# Side-chain changes in a minibinder against an NAD(FAD)-dependent dehydrogenase

The target is an NAD(FAD)-dependent dehydrogenase from Eubacteriales, or possibly one domain of it: MMQREITCIGCPMGCNLIVQIENGEVVNVSGNSCKIGIDHAKKECTNPTRIVTTTFPVLNGIYPRVAVKTAEAIPKYKIEECMKALKDVAVTAPISRGDILFRNIVQTGINIVATQSVAKK

The starting design is a 67-residue minibinder: SREEALKIIEKVVRKSKNKEEAVKELKKIFKDKAFQQALDVLEQLPDEDQDEILDFLENVLYQVDFN

Predicted complex (target, then binder):
Amino acid sequence: MMQREITCIGCPMGCNLIVQIENGEVVNVSGNSCKIGIDHAKKECTNPTRIVTTTFPVLNGIYPRVAVKTAEAIPKYKIEECMKALKDVAVTAPISRGDILFRNIVQTGINIVATQSVAKK
Amino acid sequence: SREEALKIIEKVVRKSKNKEEAVKELKKIFKDKAFQQALDVLEQLPDEDQDEILDFLENVLYQVDFN
């Protein structure tokens, strides 16, 4: 039996959770005040995921860079590979908030989208 | 180096009262054009907590050339 202690960030209470893991699965969570803490513990201990945010260079835009994010959380262990894959990416204005700027990042099925608009200059 | 830059960035972000103060201080320290532009982007985004700011800036460091 493997045990981990994590802090819940799913609600303002910030509960300290004790998570018991057997055979790669969460079998018990304690210290939570609500179901959100249970769901958070399961994700963090078995397949931690994270929204990745960064910028892309913009060609022919009124701003030289655009804020972007992964459309969904991607596995945490893939973030470095994700950043390496995006290193040389550039996009051309105009860009609208929500535009898909890179598809299927690091074989996750998840796209990179713009979080702001950049008009053509 | 990238590791040294990240240590400096974390120190500034943790010490700053808000995102605006952190951006102001980081612009004084880091003169790289791409990093300056990324700081301008960060300032335009909705308010983030310190951990979100640090994650963003760490990712941006992949785009910075170090001497």
């Amino acid at each position: 039996m493997m045990q981990r202690e994590i802090t819940c960030i799913g609600c303002p209470m910030g509960c300290n959770l004790i998570v018991q893991i057997e055979n790669g699965e969460v079998v018990n969570v304690s210290g939570n005040s609500c179901k959100i803490g249970i769901d958070h513990a399961k994700k963090e201990c078995t397949n931690p995921t994270r929204i990745v945010t960064t910028t892309f260079p913009v060609l022919n835009g009124i701003y030289p860079r655009v804020a972007v994010k992964t459309a969904e959380a991607i596995p945490k262990y893939k973030i470095e590979e994700c950043m390496k894959a995006l290193k040389d990416v550039a996009v051309t204005a105009p860009i609208s908030r929500g535009d898909i700027l890179f598809r299927n990042i690091v074989q996750t099925g998840i796209n990179i989208v713009a979080t702001q608009s950049v008009a053509k200059k | 180096s990238r590791e040294e830059a990240l240590k400096i960035i974390e120190k500034v972000v943790r010490k700053s009262k808000n995102k605006e103060e952190a951006v102001k201080e980081l612009k004084k320290i880091f003169k790289d054009k791409a990093f300056q532009q990324a700081l301008d982007v960060l300032e335009q985004l909705p308010d983030e907590d310190q951990d979100e700011i640090l994650d963003f800036l760490e990712n941006v460091l992949y785009q910075v050339d170090f001497n």

The target's site includes strand residues Thr53 to Phe56 and Arg65 to Ala67, a helix bearing Met83, Lys84, Leu86 and Lys87, and nearby loops. The binder initially meets it with Gln37 and Val41 in helix 3, Leu45 in a loop, and Phe56, Asn59, Tyr62 and Gln63 in helix 4.

All structures and binding changes here are computational predictions, not measurements. Each variant alters the current lead, the best binder so far.

## Ala34Glu, Leu54Ile

With glutamate in place of Ala34 and isoleucine in place of Leu54, the modelled interaction gets stronger, and both changes are kept. Position 34 only grazes the target's Arg65 before and after, and position 54 makes no lasting contact. Attraction to the arginine may help, but neither change is tested alone.

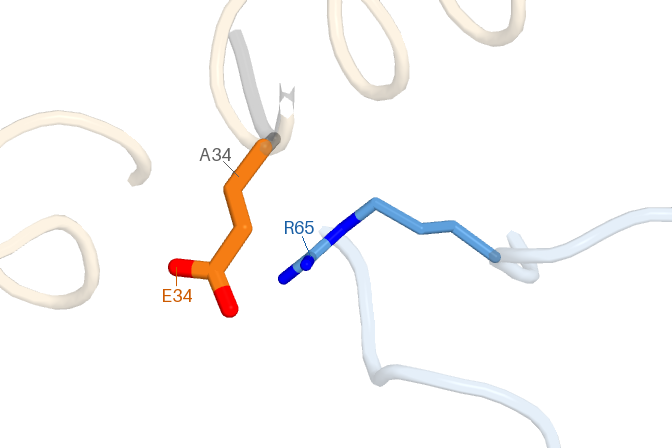
Glutamate in place of Ala34 near the target's Arg65, with the old side chain gray, the new orange and the target residue blue. Only one of the repeated predictions is pictured each time, with dashes for its possible hydrogen bonds; some don't hold up in repeat predictions, and the text doesn't count them.

## Asp55Asn, Asn59Trp, Tyr62Lys

Asparagine in place of Asp55, tryptophan in place of Asn59 and lysine in place of Tyr62 make the modelled interaction far weaker. In the lead, which stands, Asn59 hydrogen-bonds to the target's Thr53 backbone and, like Tyr62, rests against its Met83. The variant has no reliable pose, but tryptophan may be too bulky here.

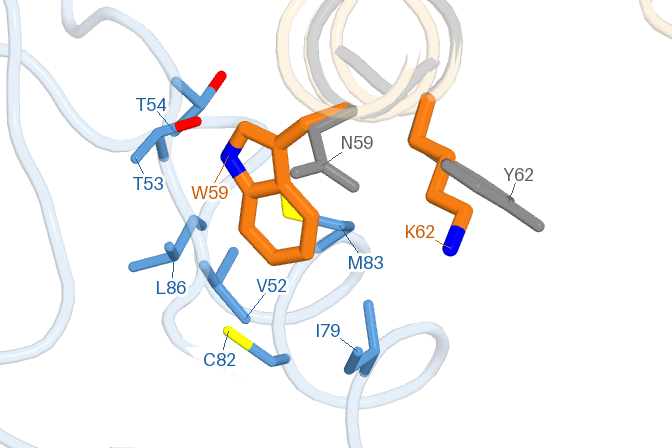
Tryptophan in place of Asn59 and lysine in place of Tyr62, overlaid on the lead's pose near the target's Thr53 and Met83.

## Asp32Asn, Gln50Glu, Gln63Glu

Asparagine in place of Asp32, with glutamate in place of both Gln50 and Gln63, weakens the modelled interaction and is dropped. Of these residues, only Gln63 engages the target, hydrogen-bonding to its Thr54 and Thr55 backbone and touching Met83. The new pose is uncertain, but glutamate lacks glutamine's hydrogen-bond donor, which may matter.

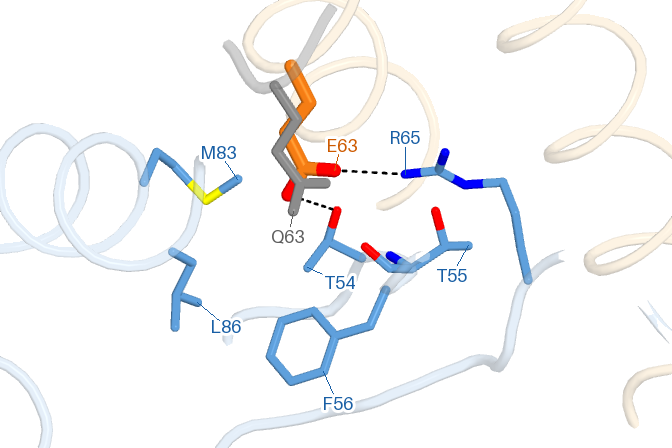
Glutamate in place of Gln63 near the target's Thr54, Thr55 and Met83.

## Glu34Trp, Gln63Tyr

With tryptophan in place of Glu34 and tyrosine in place of Gln63, the modelled interaction gets much weaker, so the lead stays. No dependable pose emerges. A negative charge near the target's Arg65 is gone, and a rigid ring may not fit where glutamine does.

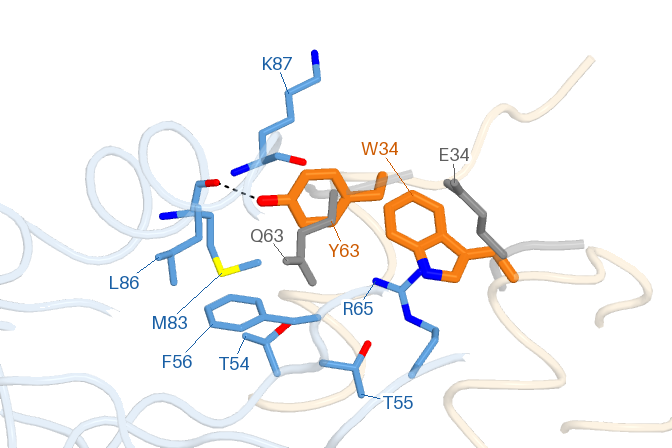
Tyrosine in place of Gln63 and tryptophan in place of Glu34, with the target's Thr55, Arg65 and Met83.

## Phe56Leu, Gln63Met, Asp65Gly

Leucine in place of Phe56, methionine in place of Gln63 and glycine in place of Asp65 strengthen the modelled interaction, giving a new lead. Met63 trades hydrogen bonds for packing against the target's Phe56, Met83, Leu86 and Lys87, a largely hydrophobic patch that plausibly suits a flexible, nonpolar chain.

Leu56 keeps contact with the target's Thr53 and Thr54 but not Thr55, while position 65 still just brushes its Lys87. The binder's Tyr62 leaves the target's Glu80 and gains Lys84 and Lys87. Any of these shifts could contribute.

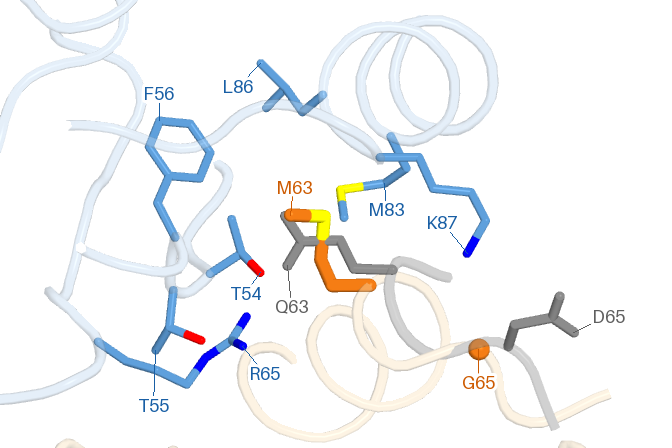
Methionine in place of Gln63 and glycine in place of Asp65, near the target's Phe56, Met83, Leu86 and Lys87.

## Leu45Val, Asn59Tyr, Met63Val

Valine in place of both Leu45 and Met63, with tyrosine in place of Asn59, leaves the modelled interaction far weaker and the lead unchanged. The pose is unresolved. Short valines may fail to reach the target's Ala67 and hydrophobic patch, and tyrosine may forfeit the bond to its Thr53 backbone.

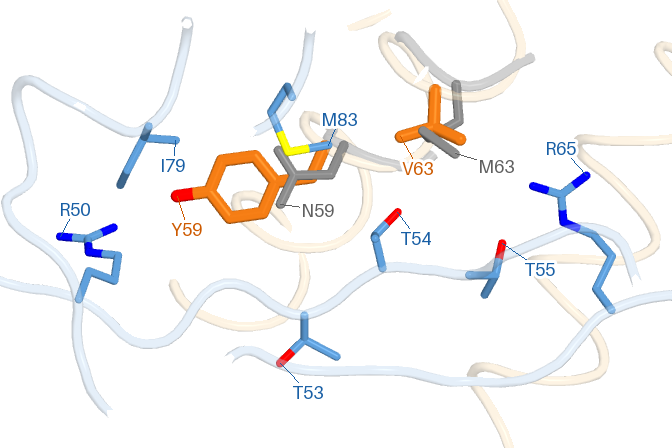
Valine in place of Met63 and tyrosine in place of Asn59, near the target's Thr53 and Met83.

## Leu45Phe, Asp55Glu, Val60Asn

With phenylalanine in place of Leu45, glutamate in place of Asp55 and asparagine in place of Val60, the modelled interaction weakens sharply. The variant cannot be placed reliably and is discarded. Phenylalanine might crowd the target's Ala67, while asparagine adds polarity where Val60 skims the target's Thr54 and Thr55.

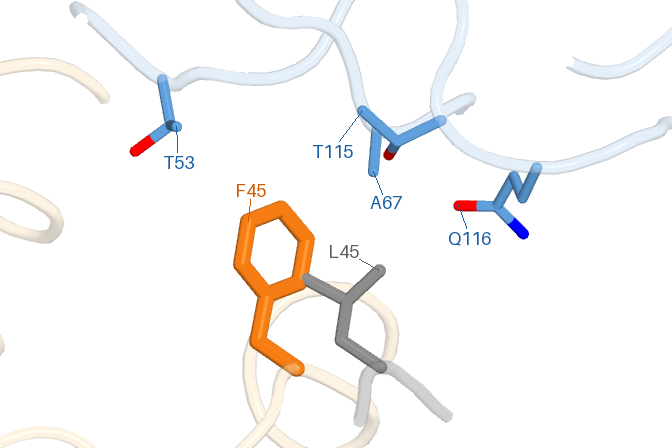
Phenylalanine in place of Leu45 near the target's Ala67 and Gln116.

## Glu34Trp, Gln37Glu, Ala38Tyr

Tryptophan in place of Glu34, glutamate in place of Gln37 and tyrosine in place of Ala38 give a much weaker modelled interaction, and none is kept. In the current lead, Glu34 forms a salt bridge with the target's Arg65, which Gln37 and Ala38 also border. Losing that bridge and adding bulky rings could be responsible, though no trustworthy pose confirms it.

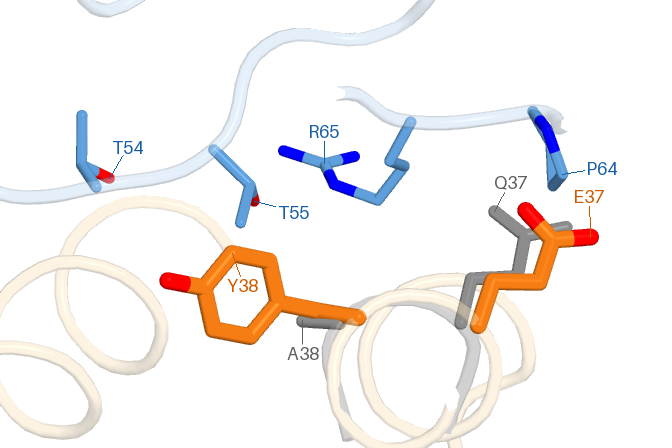
Tyrosine in place of Ala38 and glutamate in place of Gln37, overlaid on the lead's pose near the target's Pro64 and Arg65.

## Gln37Asp

Aspartate in place of Gln37 makes the modelled interaction stronger on its own and joins the lead. Both side chains lie against the target's Pro64 and Arg65. Since the partners are the same, a shorter, negative side chain probably complements the arginine better.

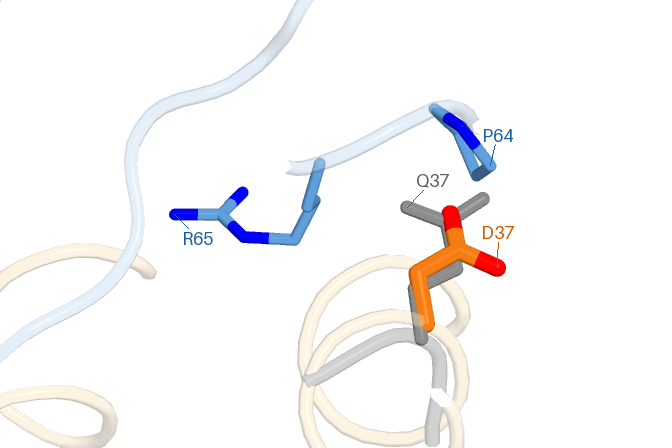
Aspartate in place of Gln37 beside the target's Pro64 and Arg65.

## Lys15Glu, Glu48Leu

With glutamate in place of Lys15 and leucine in place of Glu48, the modelled interaction grows stronger, and both carry forward. Neither position, in helix 1 and a loop respectively, steadily touches the target before or after, so contacts do not explain the gain.

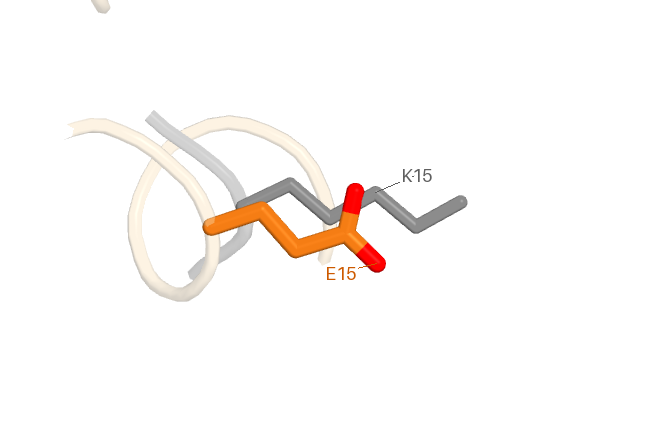
Glutamate in place of Lys15, with no target residue close enough to draw.

## Leu56Ser, Tyr62Asp

Serine in place of Leu56 and aspartate in place of Tyr62 greatly weaken the modelled interaction, and the lead holds. There, Leu56 covers the target's Thr53 and Thr54, while Tyr62 lies across its Met83, Lys84 and Lys87, making a backbone hydrogen bond to the last. The variant's pose is uncertain, but small polar residues presumably sacrifice this packing.

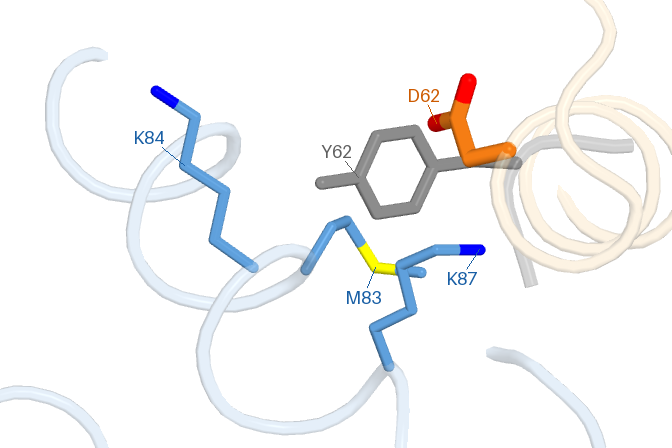
Aspartate in place of Tyr62, overlaid on the lead's pose near the target's Met83, Lys84 and Lys87.

## Lys24Arg, Gln50Pro, Leu61Met

Arginine in place of Lys24, proline in place of Gln50 and methionine in place of Leu61 yield a weaker modelled interaction and are set aside. None holds a target contact before or after. The cause may be indirect, since proline lacks a backbone NH and could disturb helix 4.

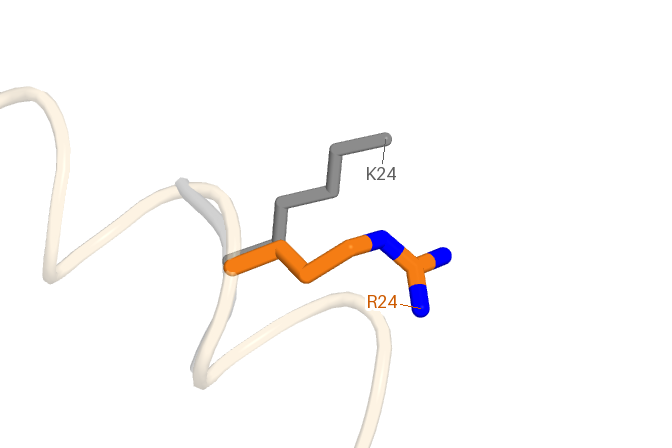
Arginine in place of Lys24, with no target residue nearby.

## Ala38Asp, Val60Arg

With aspartate in place of Ala38 and arginine in place of Val60, the modelled interaction becomes far weaker, leaving the lead intact. The old residues scarcely reach the target. Both new ones hydrogen-bond to its Thr55, and Asp38 forms a salt bridge with its Arg65.

However, Arg60 puts positive charge beside that same arginine. Leu56 also loses the target's Thr54, and Tyr62 loses its contact with Lys84 and hydrogen bond to Lys87. Repulsion and disturbed packing apparently outweigh the added bonds.

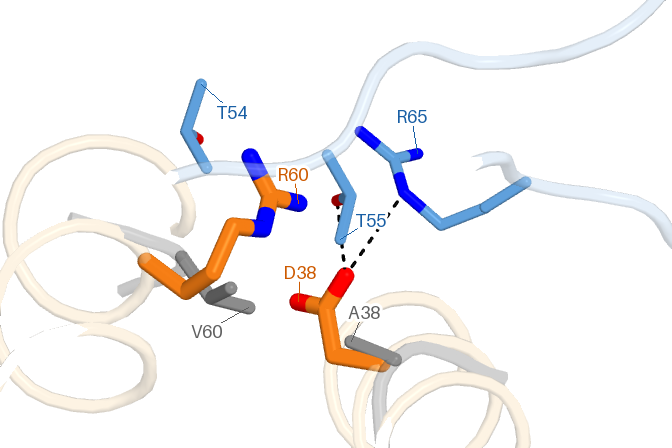
Arginine in place of Val60 and aspartate in place of Ala38, near the target's Thr54, Thr55 and Arg65.

## Val41Ile, Met63Gln

Isoleucine in place of Val41 and glutamine in place of Met63 make the modelled interaction much weaker, and neither is retained. Val41 sits against the target's Thr55, Arg65 and Ala67, and isoleucine also reaches Tyr63 and Gln116. Gln63 hydrogen-bonds to the target's Thr54 and the backbones of Thr55 and Leu86, but loses methionine's packing against Phe56 and Leu86. Those bonds may not repay the cost of burying a polar group, or isoleucine may crowd the site.

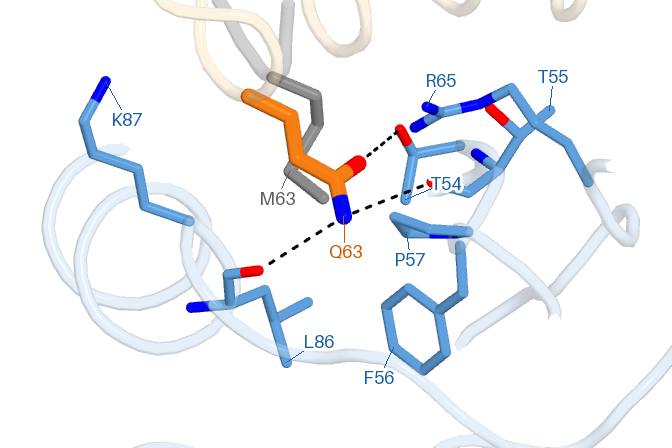
Glutamine in place of Met63 near the target's Thr54, Thr55, Phe56 and Leu86.

## Asp37Trp, Val41Thr, Met63Tyr

Tryptophan in place of Asp37, threonine in place of Val41 and tyrosine in place of Met63 sharply weaken the modelled interaction, so the lead remains. Without a credible pose, possible causes include lost charge and a poorly placed hydroxyl near the target's Arg65, or an awkward ring in its hydrophobic patch.

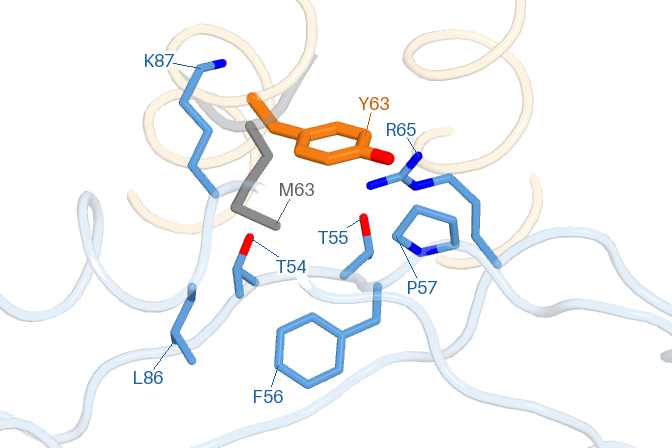
Tyrosine in place of Met63, overlaid on the lead's pose near the target's Phe56, Leu86 and Lys87.

## Val41Leu, Tyr62Ala

With leucine in place of Val41 and alanine in place of Tyr62, the modelled interaction is far weaker, and both are dropped. The pose is unclear. Alanine removes the ring lying on the target's helix, and leucine may overfill the space by its Thr55, Arg65 and Ala67.

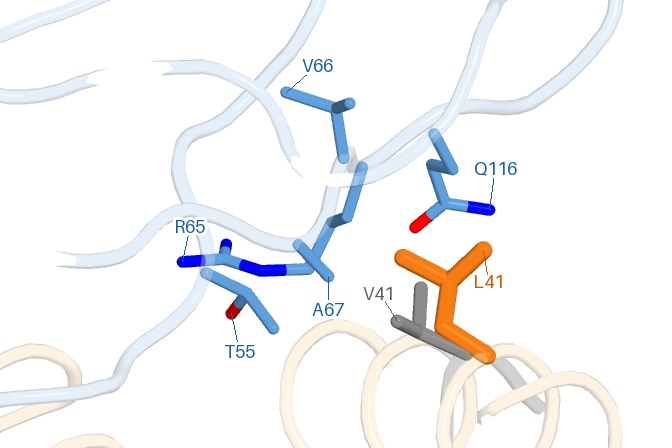
Leucine in place of Val41, overlaid on the lead's pose near the target's Thr55, Arg65 and Ala67.

## Ile9Val, Asp55Arg, Leu61Met

Valine in place of Ile9, arginine in place of Asp55 and methionine in place of Leu61 produce a stronger modelled interaction and enter the lead. Positions 9 and 61 remain off the interface. Arg55, unlike the lead's aspartate, comes close to the target's Arg50, where like charges should repel. The contacts leave this gain unexplained.

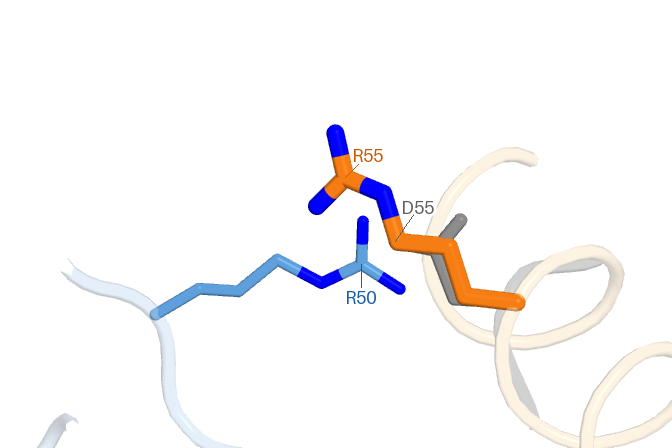
Arginine in place of Asp55 near the target's Arg50.

## What the target wants from a binder

The best design overall, with a far stronger modelled interaction than the start, is: SREEALKIVEKVVRESKNKEEAVKELKKIFKDKEFQDALDVLEQLPDLDQDEIIRLLENVMYMVGFN

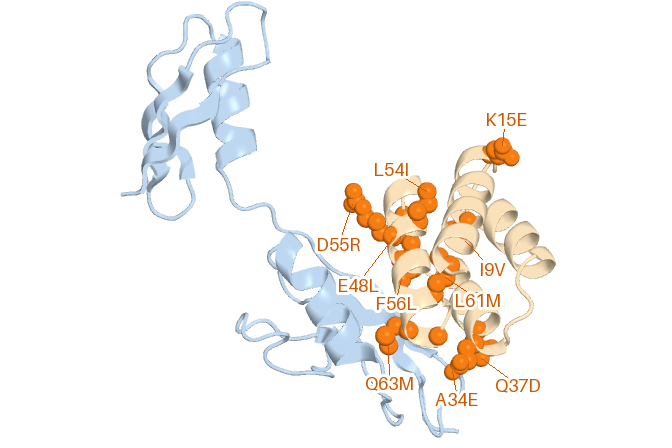
The final complex, with the target pale blue, the binder pale orange and side chains differing from the start as orange spheres.

In helix 3, the predictions favor negative charge near the target's Arg65. Asp37 is the only change tested alone, and Glu34 supplies a salt bridge. Nonpolar Val41 and the loop's Leu45 cover the target's Ala67, while Gln44 hydrogen-bonds to its Gln116.

In helix 4, they favor hydrophobic Leu56 over the target's threonines, compact Asn59 bonded to its Thr53 backbone, aromatic Tyr62 along its helix, and flexible Met63 against its Phe56, Met83 and Leu86.

The predictions disfavor variants with large rings at binder positions 34, 37, 38, 45, 59 or 63, replacements for Val41 or Tyr62, arginine at 60, or proline at 50, although each warning rests on combined changes. Overall, they favor preserving nonpolar packing over adding hydrogen bonds at its expense.